# Designing a minibinder against a pentacotripeptide-repeat region

The target, the pentacotripeptide-repeat region of a PRORP domain-containing protein from fabids: MLLKLLVRVGRFERATEIWESMGETGFYPSVSTYAVMIHGLCKKKGKLEEACRYFETMIDEGIPPYASTIEMLRNRLIGFGLMDHIEILACKIARHFFFYTRAGKRNEGQ

The starting design, a 71-residue minibinder: NDGKSPPALEAEAIYAIFDKWAKELNEILKTGRPSEAEAREIRAEIRLLRMGMTGIALLLTGKPPEFEPIQ

Backbone model:
């Protein structure tokens, strides 16, 4: 709730402080918590690279993004001509799911 | 010229692998005789592979894939 308000009003430094404190209090970011941060950063001029960093962390933690989050980030990256970022994020998702879904199970069946 | 970067090519290659595996698993549901527990695990695996494929497709093309029904 507080995070969503801070992001909406553009208080990103304070939102980052709240984000960092969540681990200390035993809260772990969920898919919806990541969506709040990423969508807010996507709406703000000049914050798009930070949005990508949150998205990458989300993938690294094994949290699958909402389709709406992917679509918003993609559309903003296209708008700024950052096609390389889109392709790198797609590869990151592919590699993460490849590790998660297959290497331990299918190789044993061979 | 294909014009695709190495990360895009790798993502597409992994997508094709997931598609192949999901189709193989769905064939087991159609023509094999899995137990109820095995069928549940197979369906869960298909859904996970398709989740990965959907993420890749949404990023690269902006559109989700179309899938045949899971058996």
């Amino acid at each position: 709730m507080l995070l969503k308000l801070l992001v909406r009003v553009g208080r990103f430094e304070r939102a980052t402080e709240i984000w960092e404190s969540m681990g200390e209090t035993g809260f772990y970011p969920s898919v919806s918590t990541y969506a709040v941060m990423i969508h807010g950063l996507c709406k703000k001029k000049g914050k798009l690279e930070e949005a990508c960093r949150y998205f990458e962390t989300m993938i690294d933690e094994g949290i699958p993004p909402y389709a709406s989050t992917i679509e918003m980030l993609r559309n903003r990256l296209i708008g700024f001509g950052l096609m390389d970022h889109i392709e790198i994020l797609a590869c990151k998702i592919a590699r993460h799911f490849f590790f998660y879904t297959r290497a331990g199970k299918r190789n044993e069946g061979q | 010229n294909d014009g695709k970067s190495p990360p895009a090519l790798e993502a597409e290659a992994i997508y094709a692998i997931f598609d192949k595996w999901a189709k193989e698993l769905n064939e087991i549901l159609k023509t094999g005789r899995p137990s109820e527990a095995e069928a549940r695990e197979i369906r869960a695996e298909i859904r996970l592979l398709r989740m990965g494929m959907t993420g890749i497709a949404l990023l690269l093309t902006g559109k989700p894939p179309e899938f045949e029904p899971i058996q």

The site is mostly helical, spanning target residues I86 to R102 along with a patch around P64, I70 and R74. Binder helix 1 lays P7, A11, I14, F18 and W21 along the target from E87 to R102, while helix 2 contributes L48, M51, I56 and L58 to L60.

All structures and binding verdicts here come from computation, not from experiment. Every mutation is in the binder, and each mutant is compared with the baseline, the best design so far.

## 1. A8N/G52W

Q: What happens with asparagine at position 8 of helix 1 and tryptophan at position 52 of helix 2?

A: The pair is predicted to impair binding. Binder A8 originally rests on target E87, and G52 grazes target I93 and F97. The mutant has no reliable pose. Tryptophan may not fit where glycine sits, but the two effects cannot be separated.

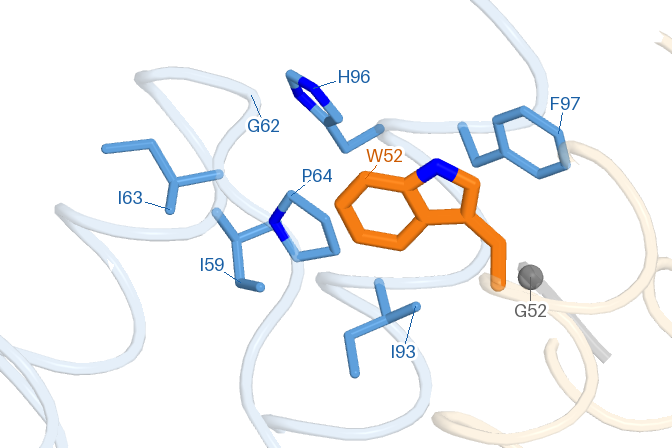
G52W near target I93, H96 and F97, with the old side chain gray, the new one orange and target residues blue. Dashes in these pictures mark polar contacts in a single prediction; the text goes by what most predictions agree on, which may be fewer bonds.

## 2. E41D/L49M

Q: How do a shorter acid and a more flexible hydrophobic side chain fare in helix 2?

A: The modelled interface improves, and this becomes the baseline. Position 41 has no stable target contact in either form. Binder L49 brushes target T101, while M49 also brushes K105. Methionine's reach may help, though such light contacts explain little.

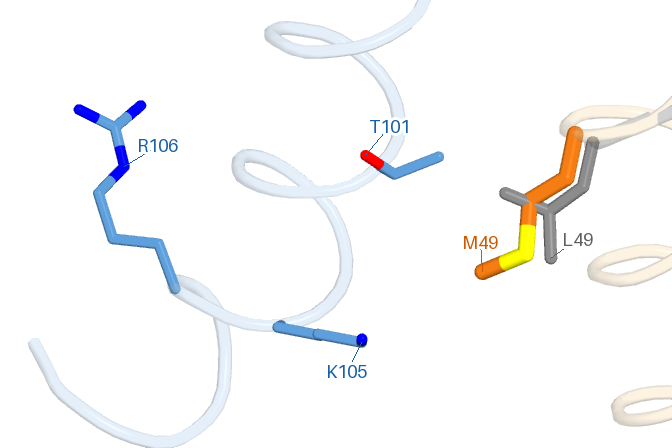
L49M beside target T101, K105 and R106.

## 3. P7F/E10Q

Q: What if the start of helix 1 gains an aromatic ring and loses a charge?

A: This mutant scores below the baseline. Binder F7 keeps proline's contacts with target I88 and C91 and adds E87. Q10 still lies against target C91 and R95, but the salt bridge to R95 becomes a hydrogen bond. Losing the charge pair is a plausible cost, as is losing a proline suited to starting a helix.

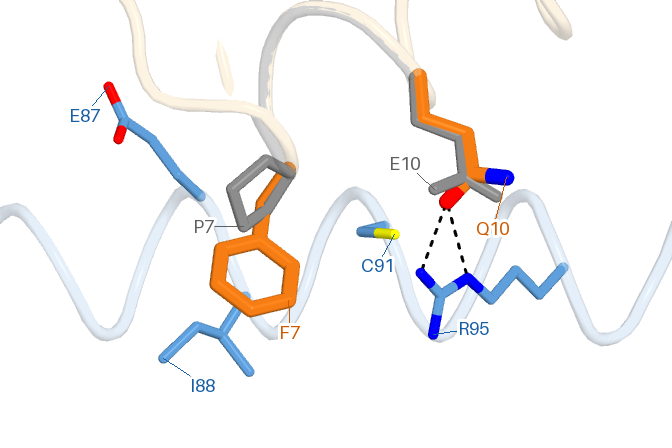
P7F/E10Q with target E87, I88, C91 and R95.

## 4. E45K/L59I

Q: How does helix 2 respond to a charge reversal and a leucine isomer?

A: Binding is predicted to be impaired, and no dependable pose emerges. In the baseline, binder E45 skims target T101 and K105, so lysine there might be repelled. Binder L59 nestles among target I70, L89, A90 and I93, its backbone hydrogen-bonded to R74. Isoleucine branches nearer the backbone and may fit that pocket poorly.

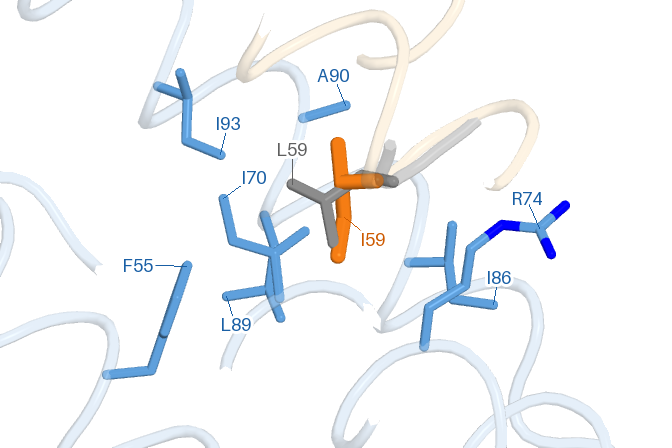
L59I among target I70, R74, L89, A90 and I93.

## 5. I14Y/G52W

Q: What comes of placing a large aromatic residue on each helix?

A: The modelled interface deteriorates. Binder I14 normally sits against target A94, R95 and F98, and G52 lies just off I93 and F97. The mutant cannot be placed with confidence. Both mutants carrying W52 behave this way, which suggests crowding, although tyrosine could also be responsible here.

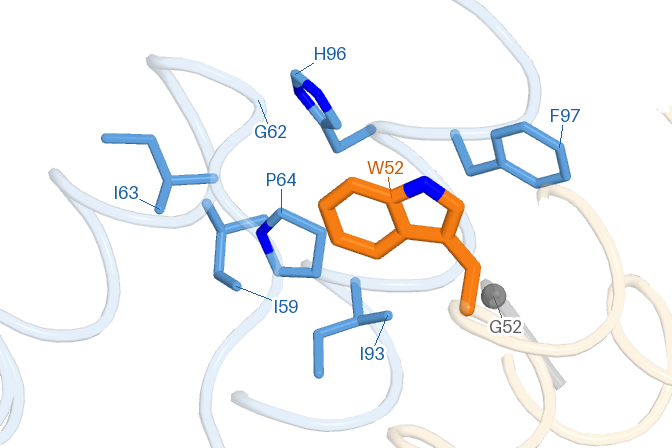
G52W with target P64, I93, H96 and F97.

## 6. A11F/E45T

Q: What follows from enlarging alanine 11 and neutralizing glutamate 45?

A: The mutant scores far below the baseline and has no trustworthy pose. Binder A11 lies against target A90, whereas E45 only brushes T101 and K105. Facing alanines imply closely spaced helices, so a phenylalanine ring may force them apart. A cost from losing the acid cannot be excluded.

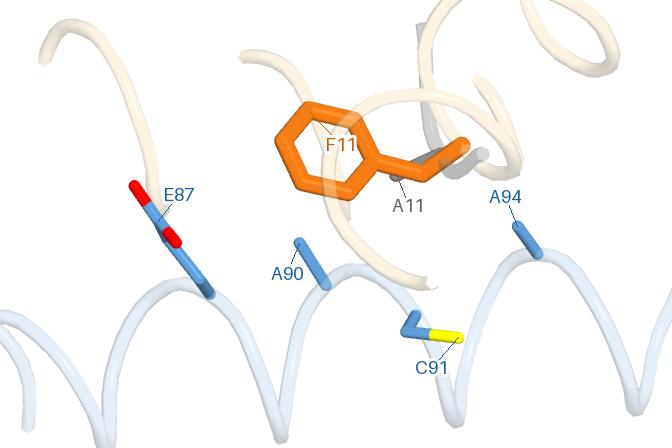
A11F facing target E87, A90, C91 and A94.

## 7. G52L/L60M

Q: How do leucine at 52 and methionine at 60 affect helix 2?

A: Together they are predicted to impair binding. In the baseline, binder L60 covers target E87 and A90 and makes a backbone hydrogen bond to R74. The mutant's pose is uncertain, as with every replacement of binder G52 so far. Space near target I93 and F97 may be tight, though G52 is never changed alone.

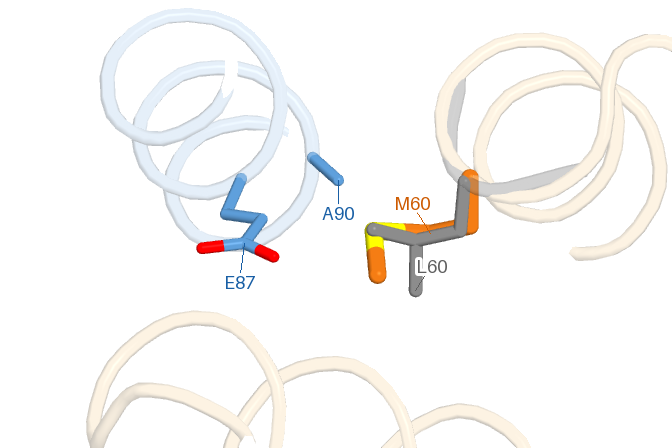
L60M next to target E87 and A90.

## 8. A8R/I42M

Q: What do arginine in helix 1 and methionine in helix 2 bring?

A: The modelled interface improves, and both mutations are carried forward. Binder R8 keeps alanine's contact with target E87 and adds a salt bridge to it. Position 42 has no lasting target contact before or after. The new charge pair is the likelier explanation, though it is not tested separately.

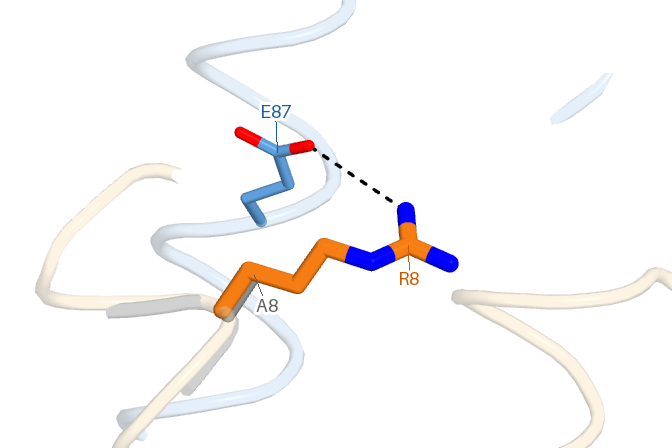
A8R beside target E87.

## 9. L59M/G62L

Q: What happens with methionine at 59 and leucine in the following loop?

A: The mutant scores about level with the baseline, which stays. Binder M59 keeps leucine's pocket contacts and also reaches target F55 and I86, while binder L58 picks up target E71. However, the backbone hydrogen bonds from binder positions 59 and 60 to target R74 disappear, as does G62's light touch on it. Gains and losses may cancel.

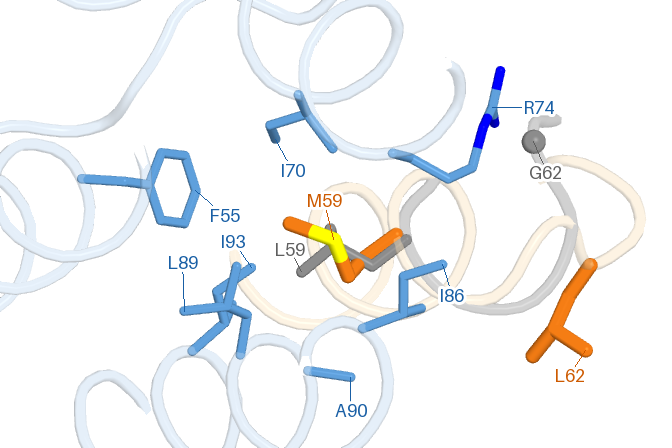
L59M among target F55, I70, R74, I86, L89, A90 and I93.

## 10. F18L

Q: What if leucine replaces the aromatic ring at position 18 of helix 1?

A: This single mutation is predicted to improve binding and joins the baseline. Binder F18 presses on target F97, F98 and T101, which L18 only grazes. Binder W21 shifts from target A103 to R102, and L60 loses its backbone hydrogen bond to target R74. The contacts do not explain the gain; perhaps the smaller side chain lets the helix settle more comfortably.

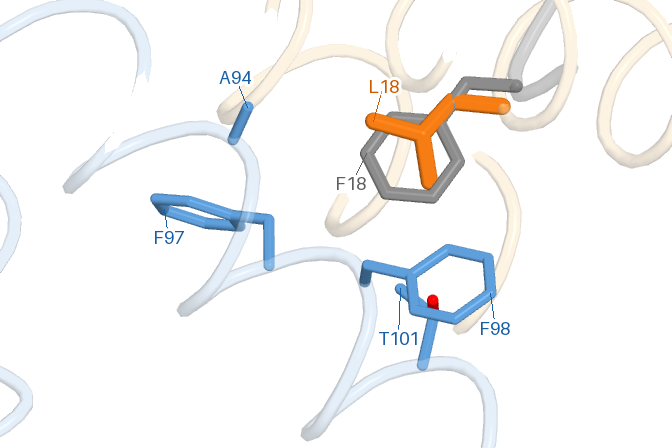
F18L opposite target A94, F97, F98 and T101.

## 11. S5K/I14F

Q: How does the design take lysine in its opening loop and phenylalanine at 14?

A: The modelled interface deteriorates sharply. Binder S5 hydrogen-bonds to target E87, but K5 finds no stable partner despite its opposite charge. F14 touches the same target residues as isoleucine: A94, R95 and F98. Nearby, binder P7 loses target C91 and E10 stops packing against R95, while A11 gains C91. The ring may displace helix 1, and the lost hydrogen bond may also matter.

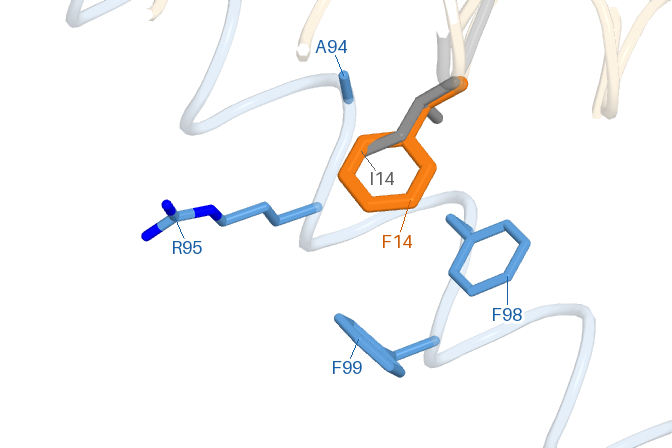
I14F against target A94, R95, F98 and F99.

## 12. L18M/I56T

Q: What results from methionine at 18 and a polar side chain at 56?

A: This mutant scores below the baseline. Binder M18 sits more firmly than leucine, against target A94, F97 and F98. Binder I56 rests on target A94, whereas T56 merely skims A90, I93 and A94. A hydroxyl probably suits that nonpolar patch poorly. Methionine may contribute too, since closer packing at 18 also scores lower with phenylalanine.

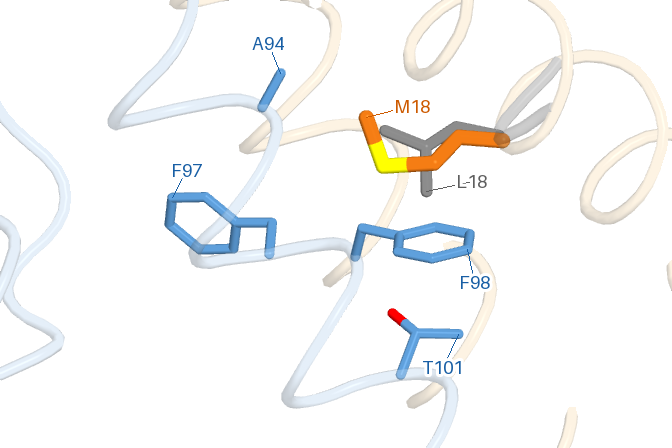
L18M with target A94, F97, F98 and T101.

## 13. E38D/M51N

Q: What if two helix 2 side chains are shortened, one becoming an amide?

A: The pair is predicted to impair binding severely, and the pose becomes unreliable. Binder E38 has no regular target partner, but M51 spans target P64 and F97. Asparagine is probably too short and polar to cover those nonpolar rings, making it the stronger suspect.

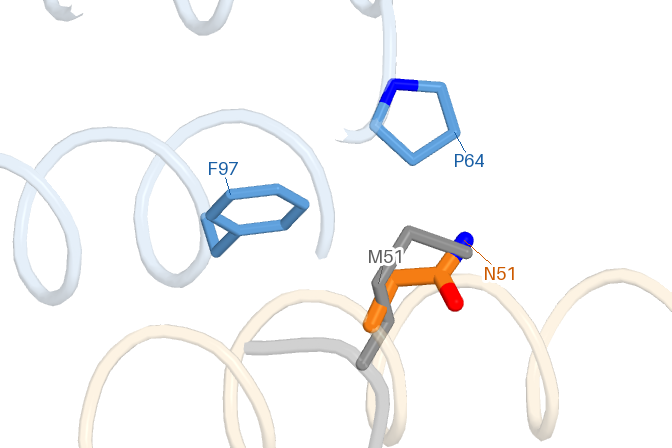
M51N near target P64 and F97.

## 14. E38K/L59V

Q: How do lysine at 38 and valine at 59 fare together?

A: The mutant scores far below the baseline. Position 38 still makes no consistent target contact. Binder V59 keeps target I70, I86, A90 and the backbone hydrogen bond to R74, but loses L89 and I93. Binder L60 regains its own bond to R74. Valine probably underfills the pocket, which fits the earlier hints that methionine is tolerated and branching near the backbone is not.

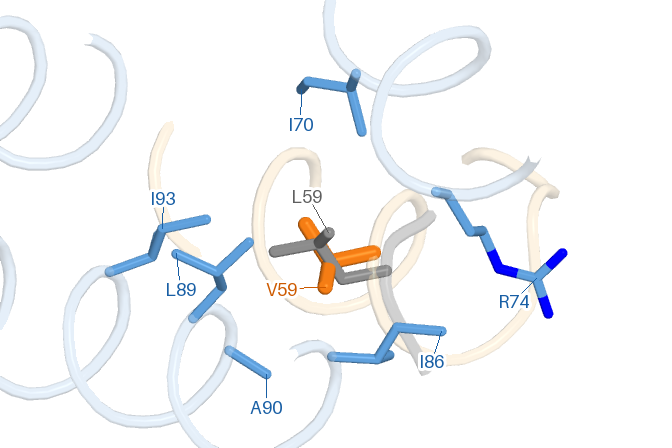
L59V among target I70, R74, I86, L89, A90 and I93.

## 15. E10F

Q: What does swapping glutamate 10 for phenylalanine do?

A: The modelled interface deteriorates greatly. Binder F10 keeps target C91 and R95 and adds A94, but cannot form the salt bridge. Binder I14 also loses target R95, and L48 loses Y100 and T101, though I56 gains I93. Together with the Q10 mutant, this suggests that the negative charge matters more than extra nonpolar surface.

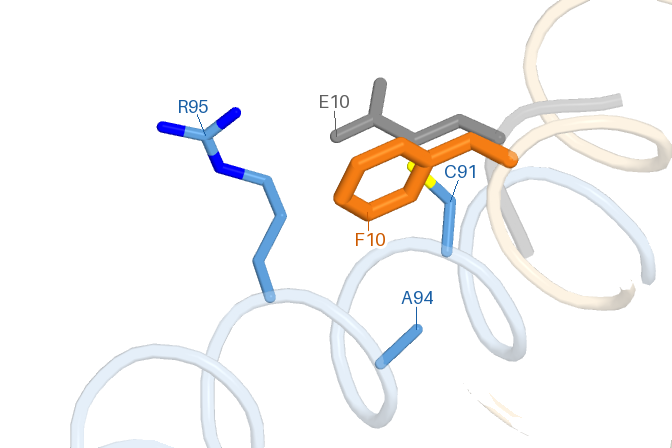
E10F beside target C91, A94 and R95.

## 16. E38K/G55I

Q: What happens when lysine at 38 accompanies isoleucine in place of glycine 55?

A: The pair is predicted to improve binding and becomes the baseline. Binder K38 again has no stable target partner. Binder G55 only grazes target I70 and I93, whereas I55 settles against target F55, P65, I70, I93 and F97. A backbone hydrogen bond to target R74 moves from binder L58 to L60. Filling a hydrophobic hollow is the probable benefit, though G55I is not tested alone.

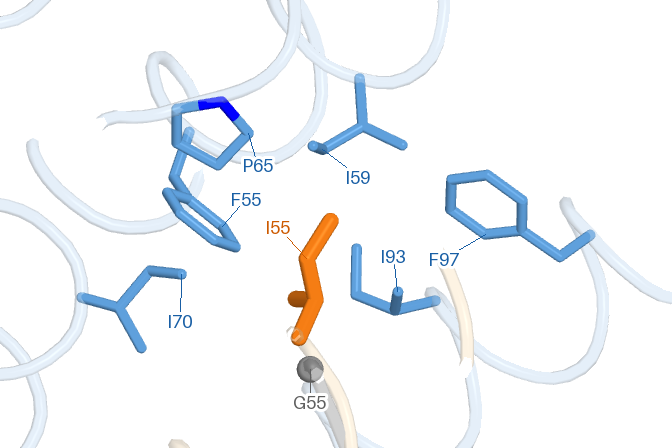
G55I among target F55, I59, P65, I70, I93 and F97.

## The final design

The best design combines A8R/F18L/E38K/E41D/I42M/L49M/G55I. It scores far above the start, and its interface is predicted with confidence.

Its sequence: NDGKSPPRLEAEAIYAILDKWAKELNEILKTGRPSEAKARDMRAEIRLMRMGMTIIALLLTGKPPEFEPIQ

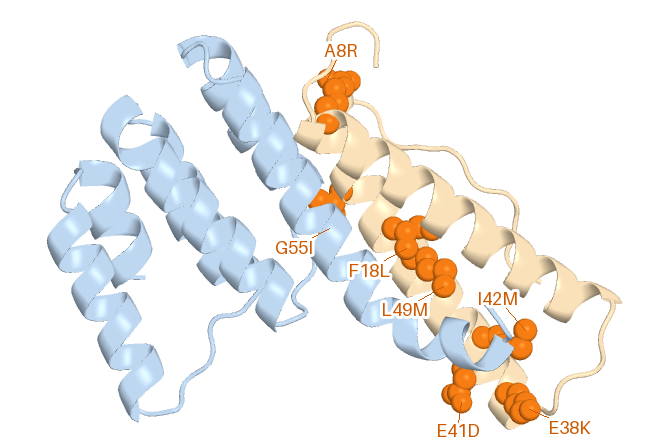
The final complex, with the target pale blue, the binder pale orange and side chains that differ from the start as orange spheres.

## What this target wants

The predictions favor a hydrophobic core on binder helix 2: M51 over target P64 and F97, I55 in the hollow by target I70 and I93, I56 on target A94, and L59 in the neighbouring pocket, where methionine also seems tolerated. The binder backbone at 59 and 60 hydrogen-bonds to target R74.

Along helix 1, they favor compact nonpolar residues at binder positions 11, 14 and 18, with I17 and W21 covering target F98. Polar partners complete the interface: binder E10 for target R95, and binder R8 and S5 for target E87.

The predictions argue against aromatic residues at binder positions 10, 11, 14 and 18, bulk at 52, short polar residues at 51 and 56, and valine or isoleucine at 59. Only the lessons at 10 and 18 rest on single mutations; the others are inferred from pairs.